# Redesigning a two-helix minibinder against an ATP-binding protein

The target is an ATP-binding protein from Pseudomonadota.

Target sequence: MNTENQAMLHILCGKIASGKSTLARELATQPFTVVVSEDRWLSALFKEEMRTIEDYVRCSAKLRSAIAPHVVSLLSAGVSVVLDFPANTVANRQWMMSIIHESGADHRLHFLNVSADVCKSRLHVRNQSGTHDFVVTDEQFELISRHFAEPQAEEGFTIIQYDNGNSAETGTAHEGTR

Starting binder sequence: QDDDDDDEVAIKKFMEATLKKFARFSNDDDDDDGDDDERAREFFSLLSHLVAIYVDHKKRKKEKKK

Co-folded model of the target and the binder:
């Protein structure tokens, strides 16, 4: 028997509707793996304190300051962690890299490289199955997507890239520079 | 080609509207009700992405002024 399992930190990066929630659930079924979710912790600790954007920013910063050493302790004890926090900006990923460095744990940055068209199609299906009061429009999707910071090699992550089979044209669908 | 300033206002408006809808869901139902948790998580996922973008955008603007 081998009890020297090297704990793994899982980070999820991708546009809205790229499949992050599905992947997080799949990863969470692995043995000795727990999910640490920003939404659940913020709700449990700060539900009644988050009425403004500034409240959310303050409470999120407090949570990250408290939860980082806890995640380091989990990883050091051999427990793998799916870190269900936003990882679509360089600053968010820098915070996650500090956890990796402090713990010495292995990690995988899961980059769901799904085309904007596929993500929009998924949002349209989701909007039909959800409440009519909460819809992400194409303009809102495009607004968020313009601020997606694609993970770069110099950031130092071990990147696992997922090219959704529904997006065979992903590499050539955009005329932007590389 | 720097569209970031226009986007900042649009992102902030989107966040404020989303936050208001999220707060209304929390006020309308007790947090002991399990079905409200699933809807709240969808709002929270969107809100987390928006807030992360907003915070990062403000940091990058401060670093540019340096």
């Amino acid at each position: 028997m081998n009890t020297e399992n090297q704990a793994m930190l899982h980070i999820l990066c991708g546009k809205i509707a790229s499949g992050k929630s599905t992947l997080a659930r799949e990863l969470a079924t692995q043995p000795f793996t727990v999910v640490v979710s920003e939404d659940r912790w913020l709700s449990a600790l700060f539900k009644e304190e988050m009425r403004t954007i500034e409240d959310y920013v303050r409470c999120s910063a407090k949570l990250r300051s408290a939860i980082a050493p806890h995640v380091v302790s989990l990883l050091s004890a051999g427990v793998s962690v799916v870190l269900d926090f936003p990882a679509n900006t360089v600053a968010n990923r820098q915070w996650m890299m500090s956890i990796i460095h402090e713990s010495g744990a292995d990690h995988r940055l899961h980059f769901l490289n799904v085309s904007a068209d596929v993500c929009k199609s998924r949002l349209h299906v989701r909007n039909q199955s959800g409440t009519h009061d909460f819809v992400v429009t194409d303009e809102q999707f495009e607004l968020i997507s313009r601020h997606f910071a694609e993970p770069q090699a110099e950031e130092g992550f071990t990147i696992i890239q997922y090219d959704n089979g529904n997006s065979a044209e992903t590499g050539t669908a955009h005329e932007g520079t590389r | 080609q720097d569209d970031d300033d226009d986007d900042e206002v649009a992102i902030k408006k989107f966040m404020e509207a989303t936050l208001k809808k999220f707060a209304r869901f929390s006020n309308d139902d007790d947090d002991d009700d399990g079905d409200d948790d699933e809807r709240a998580r969808e709002f929270f996922s969107l809100l987390s992405h928006l807030v992360a973008i907003y915070v990062d955008h403000k940091k990058r603007k401060k670093e540019k002024k340096k």

All structures here are computed, and so is every gain, loss or lack of change; nothing was measured.

## 1. F43L + F44Y

The first mutant changes two neighbors on the binder's second helix, starting from the original design, which serves as the first running best. Phe43 rests against the target's Phe134. Phe44 sits among the target's Asp39, Leu42 and Tyr56.

What is modeled in this case is F43L + F44Y, and it appears to leave binding to the target about unchanged. Neither replacement is carried forward. Leu43 still meets Phe134. Tyr44 keeps Asp39 and gains a hydrogen bond to Ser43, but gives up Leu42 and Tyr56. One plausible reading is that the new polar contact roughly pays for the lost nonpolar ones.

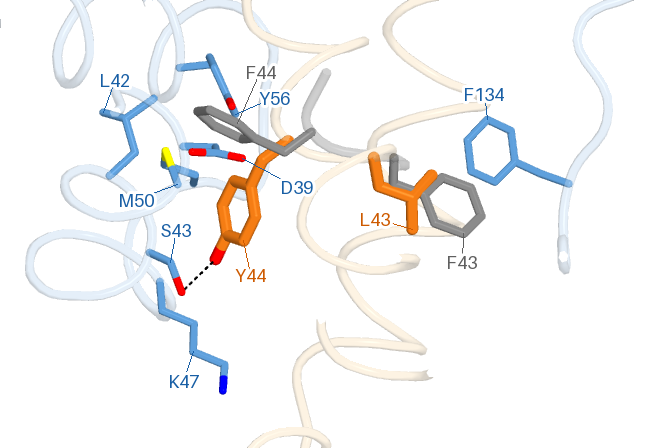
Close-up of F43L + F44Y, with the old side chains in gray, the new ones in orange and the target's Asp39, Leu42, Ser43, Lys47, Met50, Tyr56 and Phe134 in blue. The close-ups each come from a single predicted structure, whose polar contacts are dashed; the text follows the consensus of the predictions, so the two can differ.

## 2. K21E + R41Y + V51Y

This mutant also starts from the original design. On helix 1, Lys21 hydrogen-bonds to the backbone of the target's Asp133. On helix 2, Arg41 forms salt bridges with the target's Asp39 and Asp84 while lying close to Arg40, a like charge. Val51 lies against the target's Tyr56 and Val57.

Against the target, the K21E + R41Y + V51Y form is predicted to perform about on a par with the running best, which stays as it was. Glu21 now leans on Phe134. Tyr41 touches Asp39, Arg40 and Ser43 without any salt bridge, and Tyr51 keeps both of its neighbors. Tyrosine at 41 probably offsets the lost charge pairing with contact area, and it also removes the crowding with Arg40.

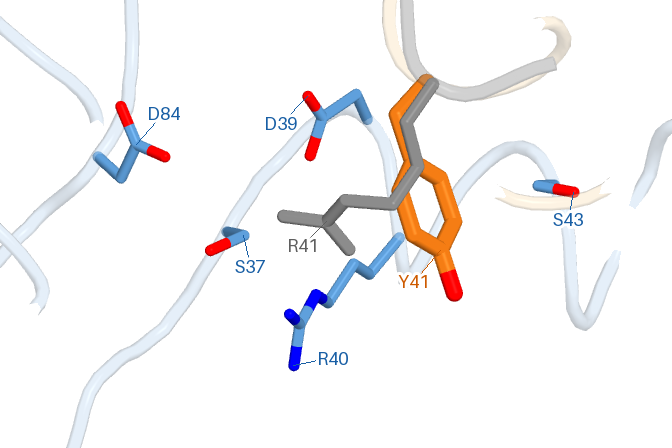
Close-up of R41Y, with the target's Ser37, Asp39, Arg40, Ser43 and Asp84.

## 3. F14L + F44L

Here one phenylalanine on each helix becomes leucine. Phe14, on helix 1, rests against the target's Gln140 and Ile144. Phe44, on helix 2, is back in its original setting beside Asp39, Leu42 and Tyr56.

The F14L + F44L variant was built from the running best, still the original design. Toward the target, it is predicted to be by far the stronger binder, and both replacements are carried forward. Leu14 keeps the same two neighbors. Leu44 keeps its three and adds the target's Ser43 and Met50. The smaller side chain may fit more snugly at 44, although the two changes were made together and the gain can't be assigned to either one.

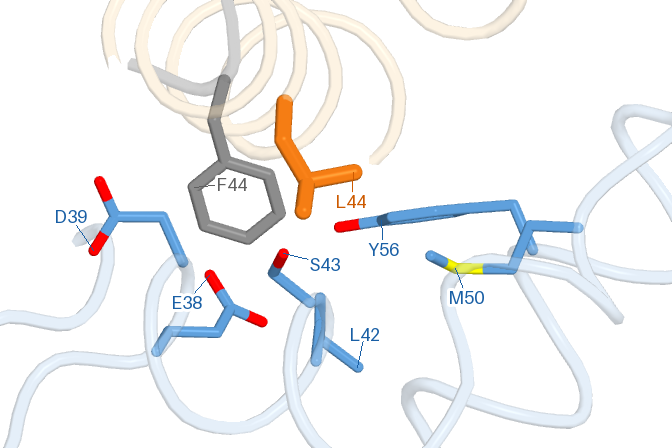
Close-up of F44L, with the target's Glu38, Asp39, Leu42, Ser43, Met50 and Tyr56.

## 4. E16D + R41E + L50F

Glu16, on helix 1, only grazes the target's Ile53. Arg41, on helix 2, touches Asp39 and Arg40 in the new running best, and Leu50, further along that helix, sits on Ile144.

What is modeled in this case is E16D + R41E + L50F, and it appears to impair binding to the target. None of the three is kept. Asp16 still grazes Ile53, and Phe50 keeps Ile144 while reaching Ile16. Glu41 holds on to Arg40 but no longer touches Asp39. An acid at 41 faces a target surface that includes Asp39 and Asp84, so charge repulsion is a likely contributor, though the other two changes can't be ruled out.

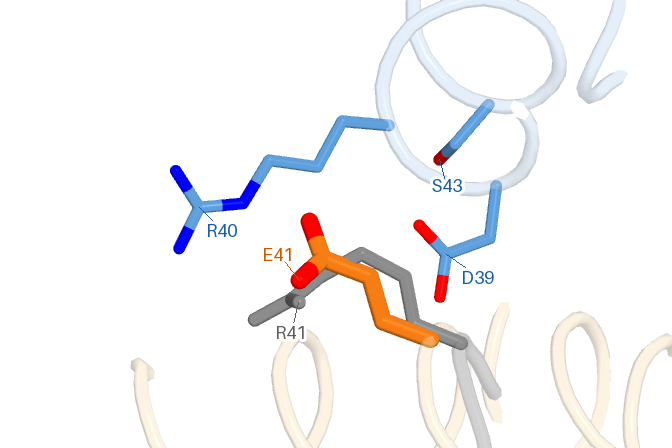
Close-up of R41E, with the target's Asp39, Arg40 and Ser43.

## 5. D7N + F22M + S26I

All three positions lie on helix 1. Asp7 touches the target's Leu143 and His147, with a salt bridge to Arg146 and a hydrogen bond to His147. Phe22 covers Lys47 and Met50, and Ser26 also lies on Lys47.

Against the target, the D7N + F22M + S26I form is predicted to perform far worse than the running best, which is retained. Asn7 still touches Leu143 and His147, but the salt bridge and the hydrogen bond are gone. Met22 keeps Met50 and loses Lys47, while Ile26 stays on Lys47. Asparagine has no charge to offer Arg146, which probably accounts for part of the loss; how much belongs to position 22 or 26 remains open.

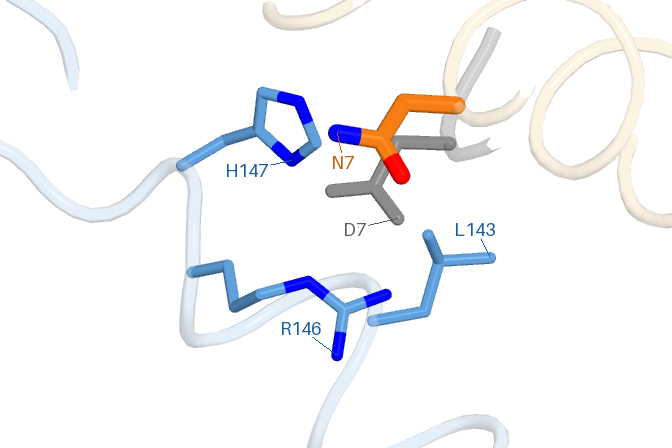
Close-up of D7N, with the target's Leu143, Arg146 and His147.

## 6. D37S + I53Y

Both sites are on helix 2. Asp37, near its start, forms a salt bridge with the target's Lys47. Ile53, much further along, nestles against Ile144 and His147.

The D37S + I53Y variant was built from the running best. Toward the target, it is predicted to be the weaker binder, and neither replacement is carried forward. Ser37 makes no lasting contact. Tyr53 gains a hydrogen bond to Asn88 and touches Thr89, His147 and Phe148, but leaves Ile144. The loss may reflect a bulkier, more polar side chain replacing a compact nonpolar one, together with the missing charge pair at 37.

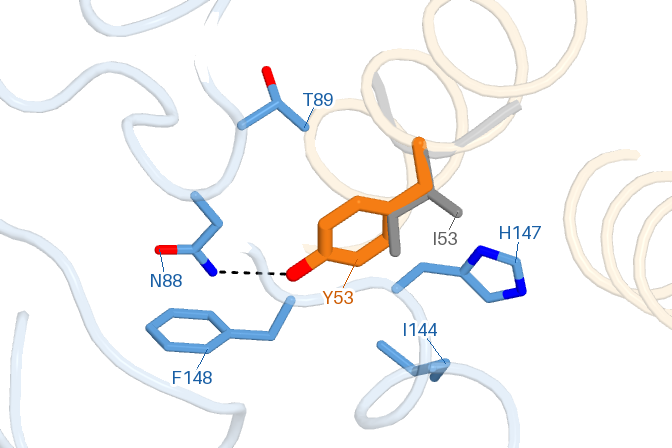
Close-up of I53Y, with the target's Asn88, Thr89, Ile144, His147 and Phe148.

## 7. F22Y + A52Q

Phe22, on helix 1, again starts out against the target's Lys47 and Met50. Ala52, on helix 2, just reaches Thr89 and Asn92.

What is modeled in this case is F22Y + A52Q, and it appears to impair binding to the target. The running best stands. Tyr22 keeps Met50 and hydrogen-bonds to Ser43, but loses Lys47. Gln52 touches Pro86 and Asn92 and hydrogen-bonds to the latter. So two hydrogen bonds appear and the prediction still falls. The contacts alone don't explain this; one possibility is that the added polar groups cost more to bury than they return.

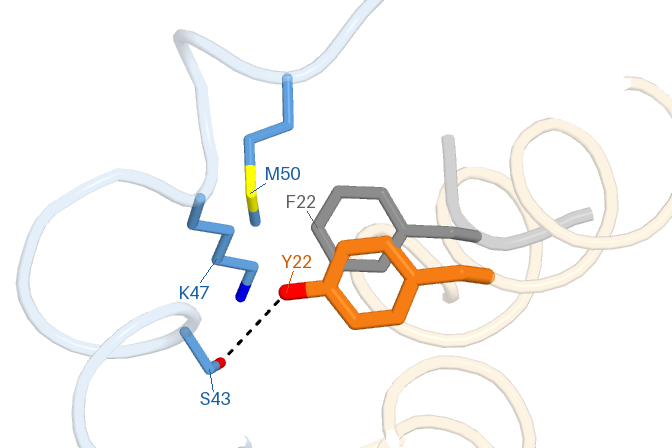
Close-up of F22Y, with the target's Ser43, Lys47 and Met50.

## 8. L14T + F25Y

Leu14, on helix 1, touches the target's Gln140 and Ile144. Phe25, near the far end of the same helix, lies against Asp133.

Against the target, the L14T + F25Y form is predicted to perform about on a par with the running best, which is unchanged. Thr14 keeps Gln140 but lets go of Ile144, and Tyr25 turns its contact with Asp133 into a hydrogen bond. The nonpolar contact lost at 14 may be balanced by the polar one gained at 25, but the pair was tested only together.

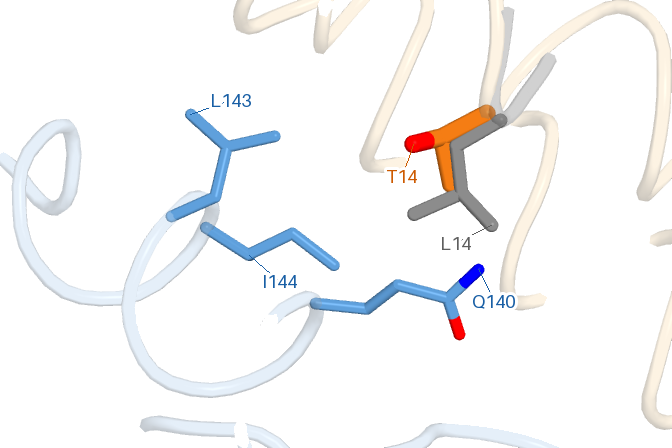
Close-up of L14T, with the target's Gln140, Leu143 and Ile144.

## 9. K21R + F25P + L47Y

On helix 1, Lys21 touches the target's Asp133 and hydrogen-bonds to its backbone, and Phe25 rests on the same residue. Leu47, on helix 2, lies against Tyr56.

The K21R + F25P + L47Y variant was built from the running best. Toward the target, it is predicted to be the weaker binder, and nothing is carried forward. Arg21 shifts to Phe134, Pro25 has no lasting contact and Tyr47 stays on Tyr56. Nearby, the binder's Phe22 leaves Lys47 and Met50. Proline fits poorly within a helix, so F25P is a reasonable suspect for the disturbance, though not a proven one.

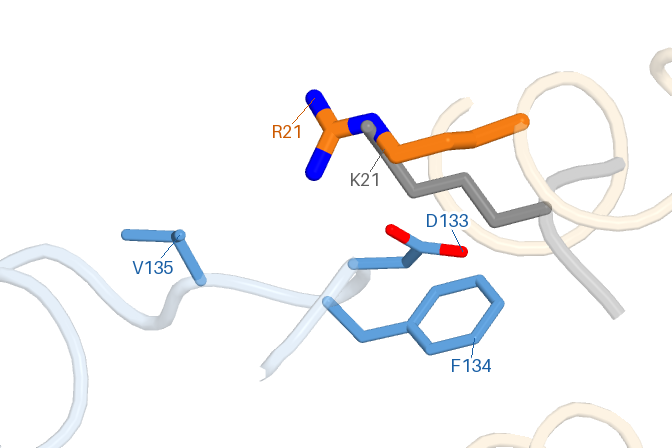
Close-up of K21R, with the target's Asp133, Phe134 and Val135.

## 10. K21R + L44F

This mutant pairs the same lysine-to-arginine change with a return to the original phenylalanine at 44. Lys21 again starts at Asp133, and Leu44 sits among the target's Asp39, Leu42, Ser43, Met50 and Tyr56.

What is modeled in this case is K21R + L44F, and it appears to impair binding to the target severely. The running best stays in place. Arg21 merely brushes Asp133 and Phe134. Phe44 touches the same five residues as Leu44, so a list of neighbors doesn't explain the size of the drop. Phenylalanine's greater bulk may strain this site, but K21R came along with it and may share the blame.

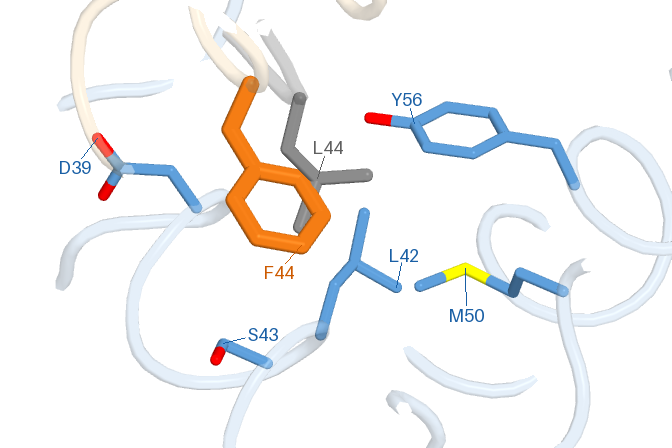
Close-up of L44F, with the target's Asp39, Leu42, Ser43, Met50 and Tyr56.

## 11. E38R + H49E + H57L

All three replacements are on helix 2. Glu38 has no lasting contact with the target. His49 lies on the target's Pro86, and His57, toward the end of the helix, on His147.

Against the target, the E38R + H49E + H57L form is predicted to perform better than the running best, and it takes over that role with all three replacements. Arg38 still touches nothing on the target, and Leu57 stays on His147. Glu49 keeps Pro86, adds a hydrogen bond to Asn88 and forms a salt bridge with Lys20. Opposite charges meeting at 49 are a likely source of the gain, though no mutant tests that change alone.

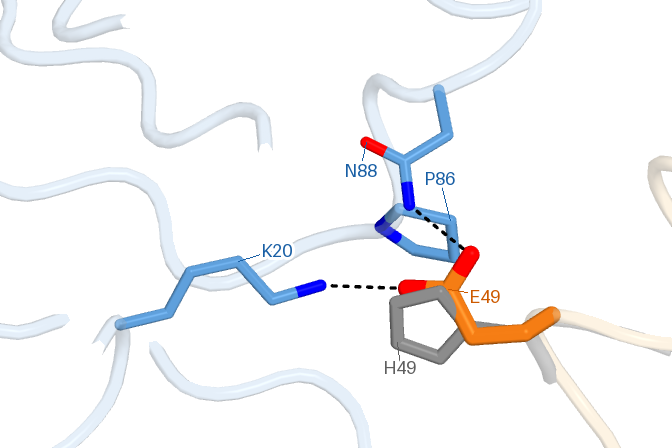
Close-up of H49E, with the target's Lys20, Pro86 and Asn88.

## 12. L46I + L47V + I53Y

Three nonpolar positions on helix 2 change in the new running best. Leu46 touches the target's Val136, Leu47 touches Tyr56, and Ile53 lies against Ile144 and His147.

The L46I + L47V + I53Y variant was built from the running best. Toward the target, it is predicted to be the weaker binder, and it is set aside. Ile46 moves to Phe134 and Val47 remains on Tyr56. Tyr53 keeps Ile144 and His147 this time, and adds Asn88, with a hydrogen bond, as well as Thr89 and Phe148. As in the earlier I53Y mutant, extra contacts don't bring a predicted gain; the larger, more polar tyrosine may suit this nonpolar spot poorly.

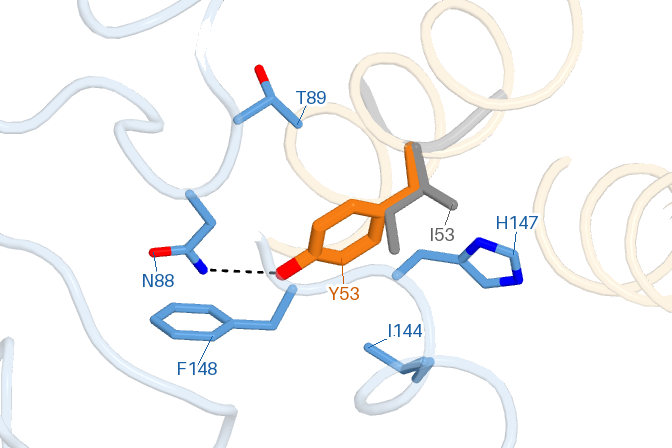
Close-up of I53Y in the newer running best, with the target's Asn88, Thr89, Ile144, His147 and Phe148.

## 13. A23Q + D56E

Ala23, on helix 1, has no lasting contact with the target. Asp56, on helix 2, only skims the target's Thr89.

What is modeled in this case is A23Q + D56E, and it appears to leave binding to the target about unchanged. The running best is kept. Gln23 hydrogen-bonds to the backbone of Met50 and Arg51, while Glu56 loses touch with the target. Elsewhere, the binder's Asp37 loses its salt bridge with Lys47 and Arg60 its hydrogen bond to His147. These losses may cancel what Gln23 adds.

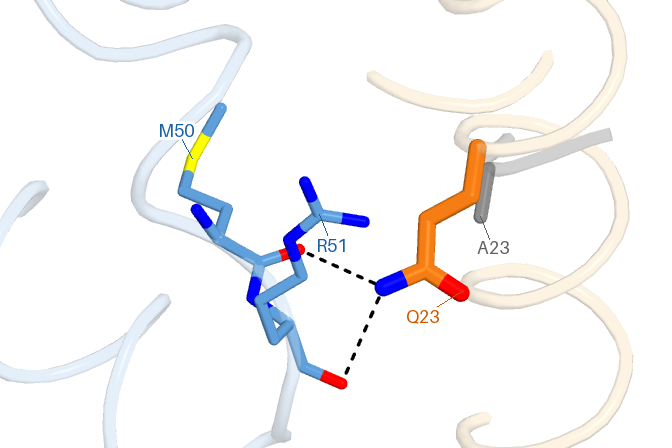
Close-up of A23Q, with the target's Met50 and Arg51.

## 14. E16R + E42R + S45K

Glu16, on helix 1, barely reaches the target's Ile53. On helix 2, Glu42 makes no lasting contact, and Ser45 hydrogen-bonds to Asp39.

Against the target, the E16R + E42R + S45K form is predicted to perform about on a par with the running best, which remains. Arg16 and Arg42 both lack lasting contacts. Lys45 forms salt bridges with Asp39 and Asp84, as its positive charge would suggest, yet no net gain is predicted. Perhaps these pairs are too exposed to water to be worth much.

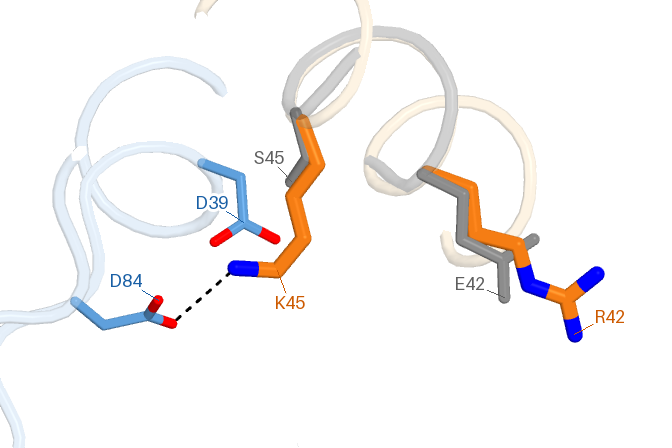
Close-up of E42R + S45K, with the target's Asp39 and Asp84.

## 15. K21H + E42R

Lys21, on helix 1, now only skims the target's Val135. Glu42, on helix 2, remains without lasting contact.

The K21H + E42R variant was built from the running best. Toward the target, it is predicted to be neither clearly stronger nor clearly weaker, so neither replacement is carried forward. His21 grazes Asp133 instead, and Arg42 comes near Arg126, a like charge. Both sites have little contact before and after, which fits the small effect.

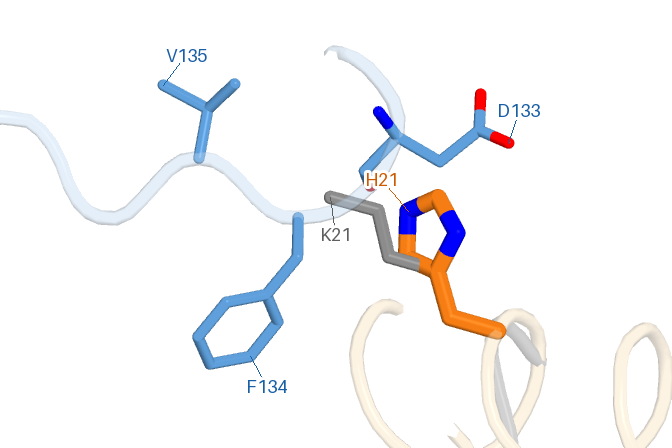
Close-up of K21H, with the target's Asp133, Phe134 and Val135.

## 16. K12E + K21H

Both positions are on helix 1. Lys12 has no lasting contact with the target, and Lys21 again just skims Val135.

What is modeled in this case is K12E + K21H, and it appears to leave binding to the target about unchanged. The running best holds. Glu12 is as detached as Lys12 was. His21 settles on Phe134, and the binder's Leu14 gains contact with Phe134 and Ile144. These added contacts bring no clear predicted benefit, and the contacts don't show why.

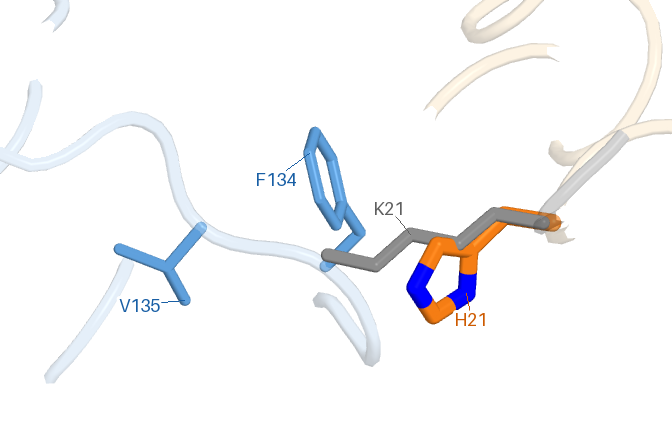
Close-up of K21H, tested with K12E, with the target's Phe134 and Val135.

## 17. S45R + S48G + R60A

All three sites are on helix 2, and all begin with hydrogen bonds: Ser45 to the target's Asp39, Ser48 to Glu38 and Tyr56, and Arg60 to His147. Ser48 also lies against Pro86.

Against the target, the S45R + S48G + R60A form is predicted to perform about on a par with the running best, which is retained. Arg45 forms salt bridges with Asp39 and Asp84 and a hydrogen bond to Ser21. Gly48 only grazes its former partners, and Ala60 has no lasting contact. The charge pairs gained at 45 may compensate for the hydrogen bonds lost at 48 and 60.

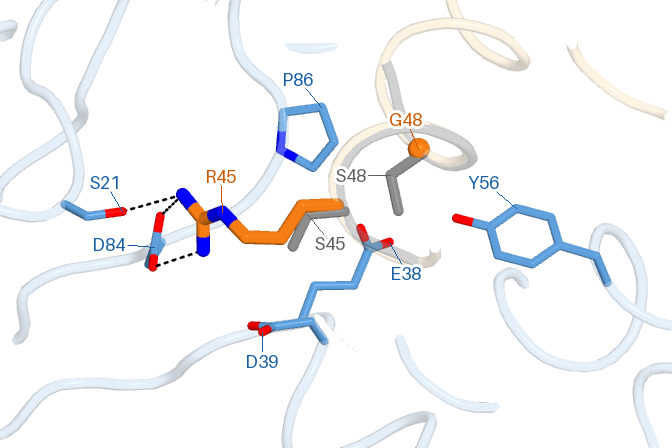
Close-up of S45R + S48G, with the target's Ser21, Glu38, Asp39, Tyr56, Asp84 and Pro86.

## 18. A23Q + I53V

Ala23, on helix 1, starts without lasting contact. Ile53, on helix 2, lies against the target's Ile144 and His147.

The A23Q + I53V variant was built from the running best. Toward the target, it is predicted to be about as strong a binder, and neither replacement is carried forward. Gln23 touches Arg51 and hydrogen-bonds to its backbone, while the binder's Leu19 loses Arg51. Val53 keeps His147 but not Ile144. Valine is slightly smaller than isoleucine and still nonpolar, which may be why the change is tolerated.

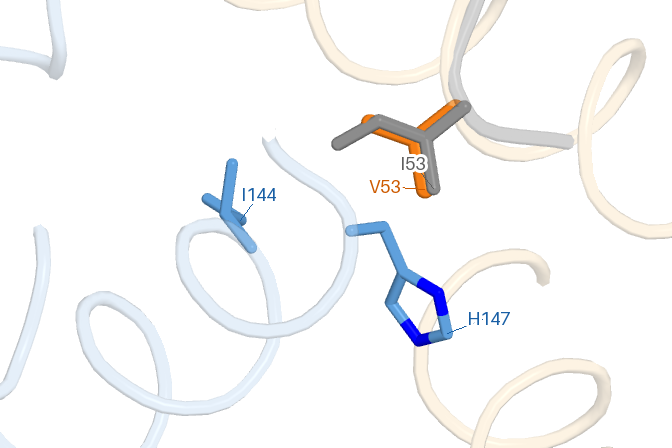
Close-up of I53V, with the target's Ile144 and His147.

## The final design

The overall best is the mutant from trial 11. It carries F14L, F44L, E38R, H49E and H57L, and is predicted to bind far better than the starting design.

Final binder sequence: QDDDDDDEVAIKKLMEATLKKFARFSNDDDDDDGDDDRRAREFLSLLSELVAIYVDLKKRKKEKKK

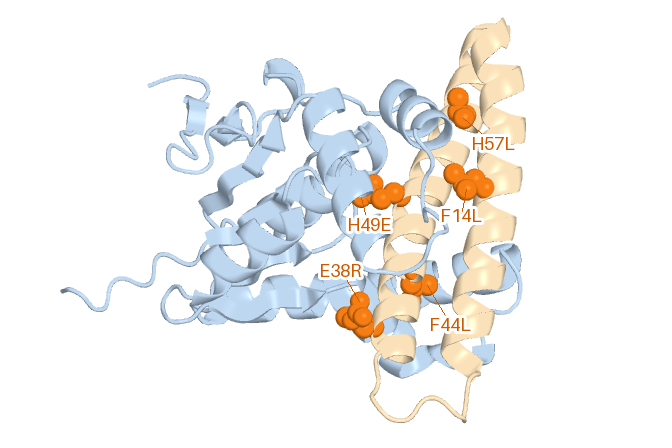
The whole final complex, with the target in pale blue, the binder in pale orange and the side chains that differ from the start as orange spheres.

## What this target wants from a binder

The predictions favor a nonpolar center with well-placed acids around it. Position 44 matters most clearly: leucine there, among the target's Leu42, Met50 and Tyr56, appears in the largest gain, and returning to phenylalanine appears in a severe loss, though each time with a second change. Position 53 favors a compact nonpolar side chain. Valine is tolerated in place of isoleucine, while tyrosine appears in two weaker mutants. Phenylalanine at 22 and leucine at 47 are also best kept, since every mutant that changes them is predicted to be weaker, always in company with other edits.

Acids seem to suit position 7, facing Arg146 and His147, and position 49, facing Lys20. Position 41 lies near target acids: arginine is the choice retained, tyrosine was tolerated in the starting design, and glutamate is best avoided. Proline at 25 is also a poor bet.

Positions 12, 23, 42, 45 and 48 tolerate the changes tried. Position 21 accepts histidine or glutamate, but arginine appears only in weaker mutants. The broader lesson is that a new hydrogen bond or salt bridge is no guarantee of a better prediction: tyrosine at 53 and lysine at 45 both gain polar contacts without a predicted improvement.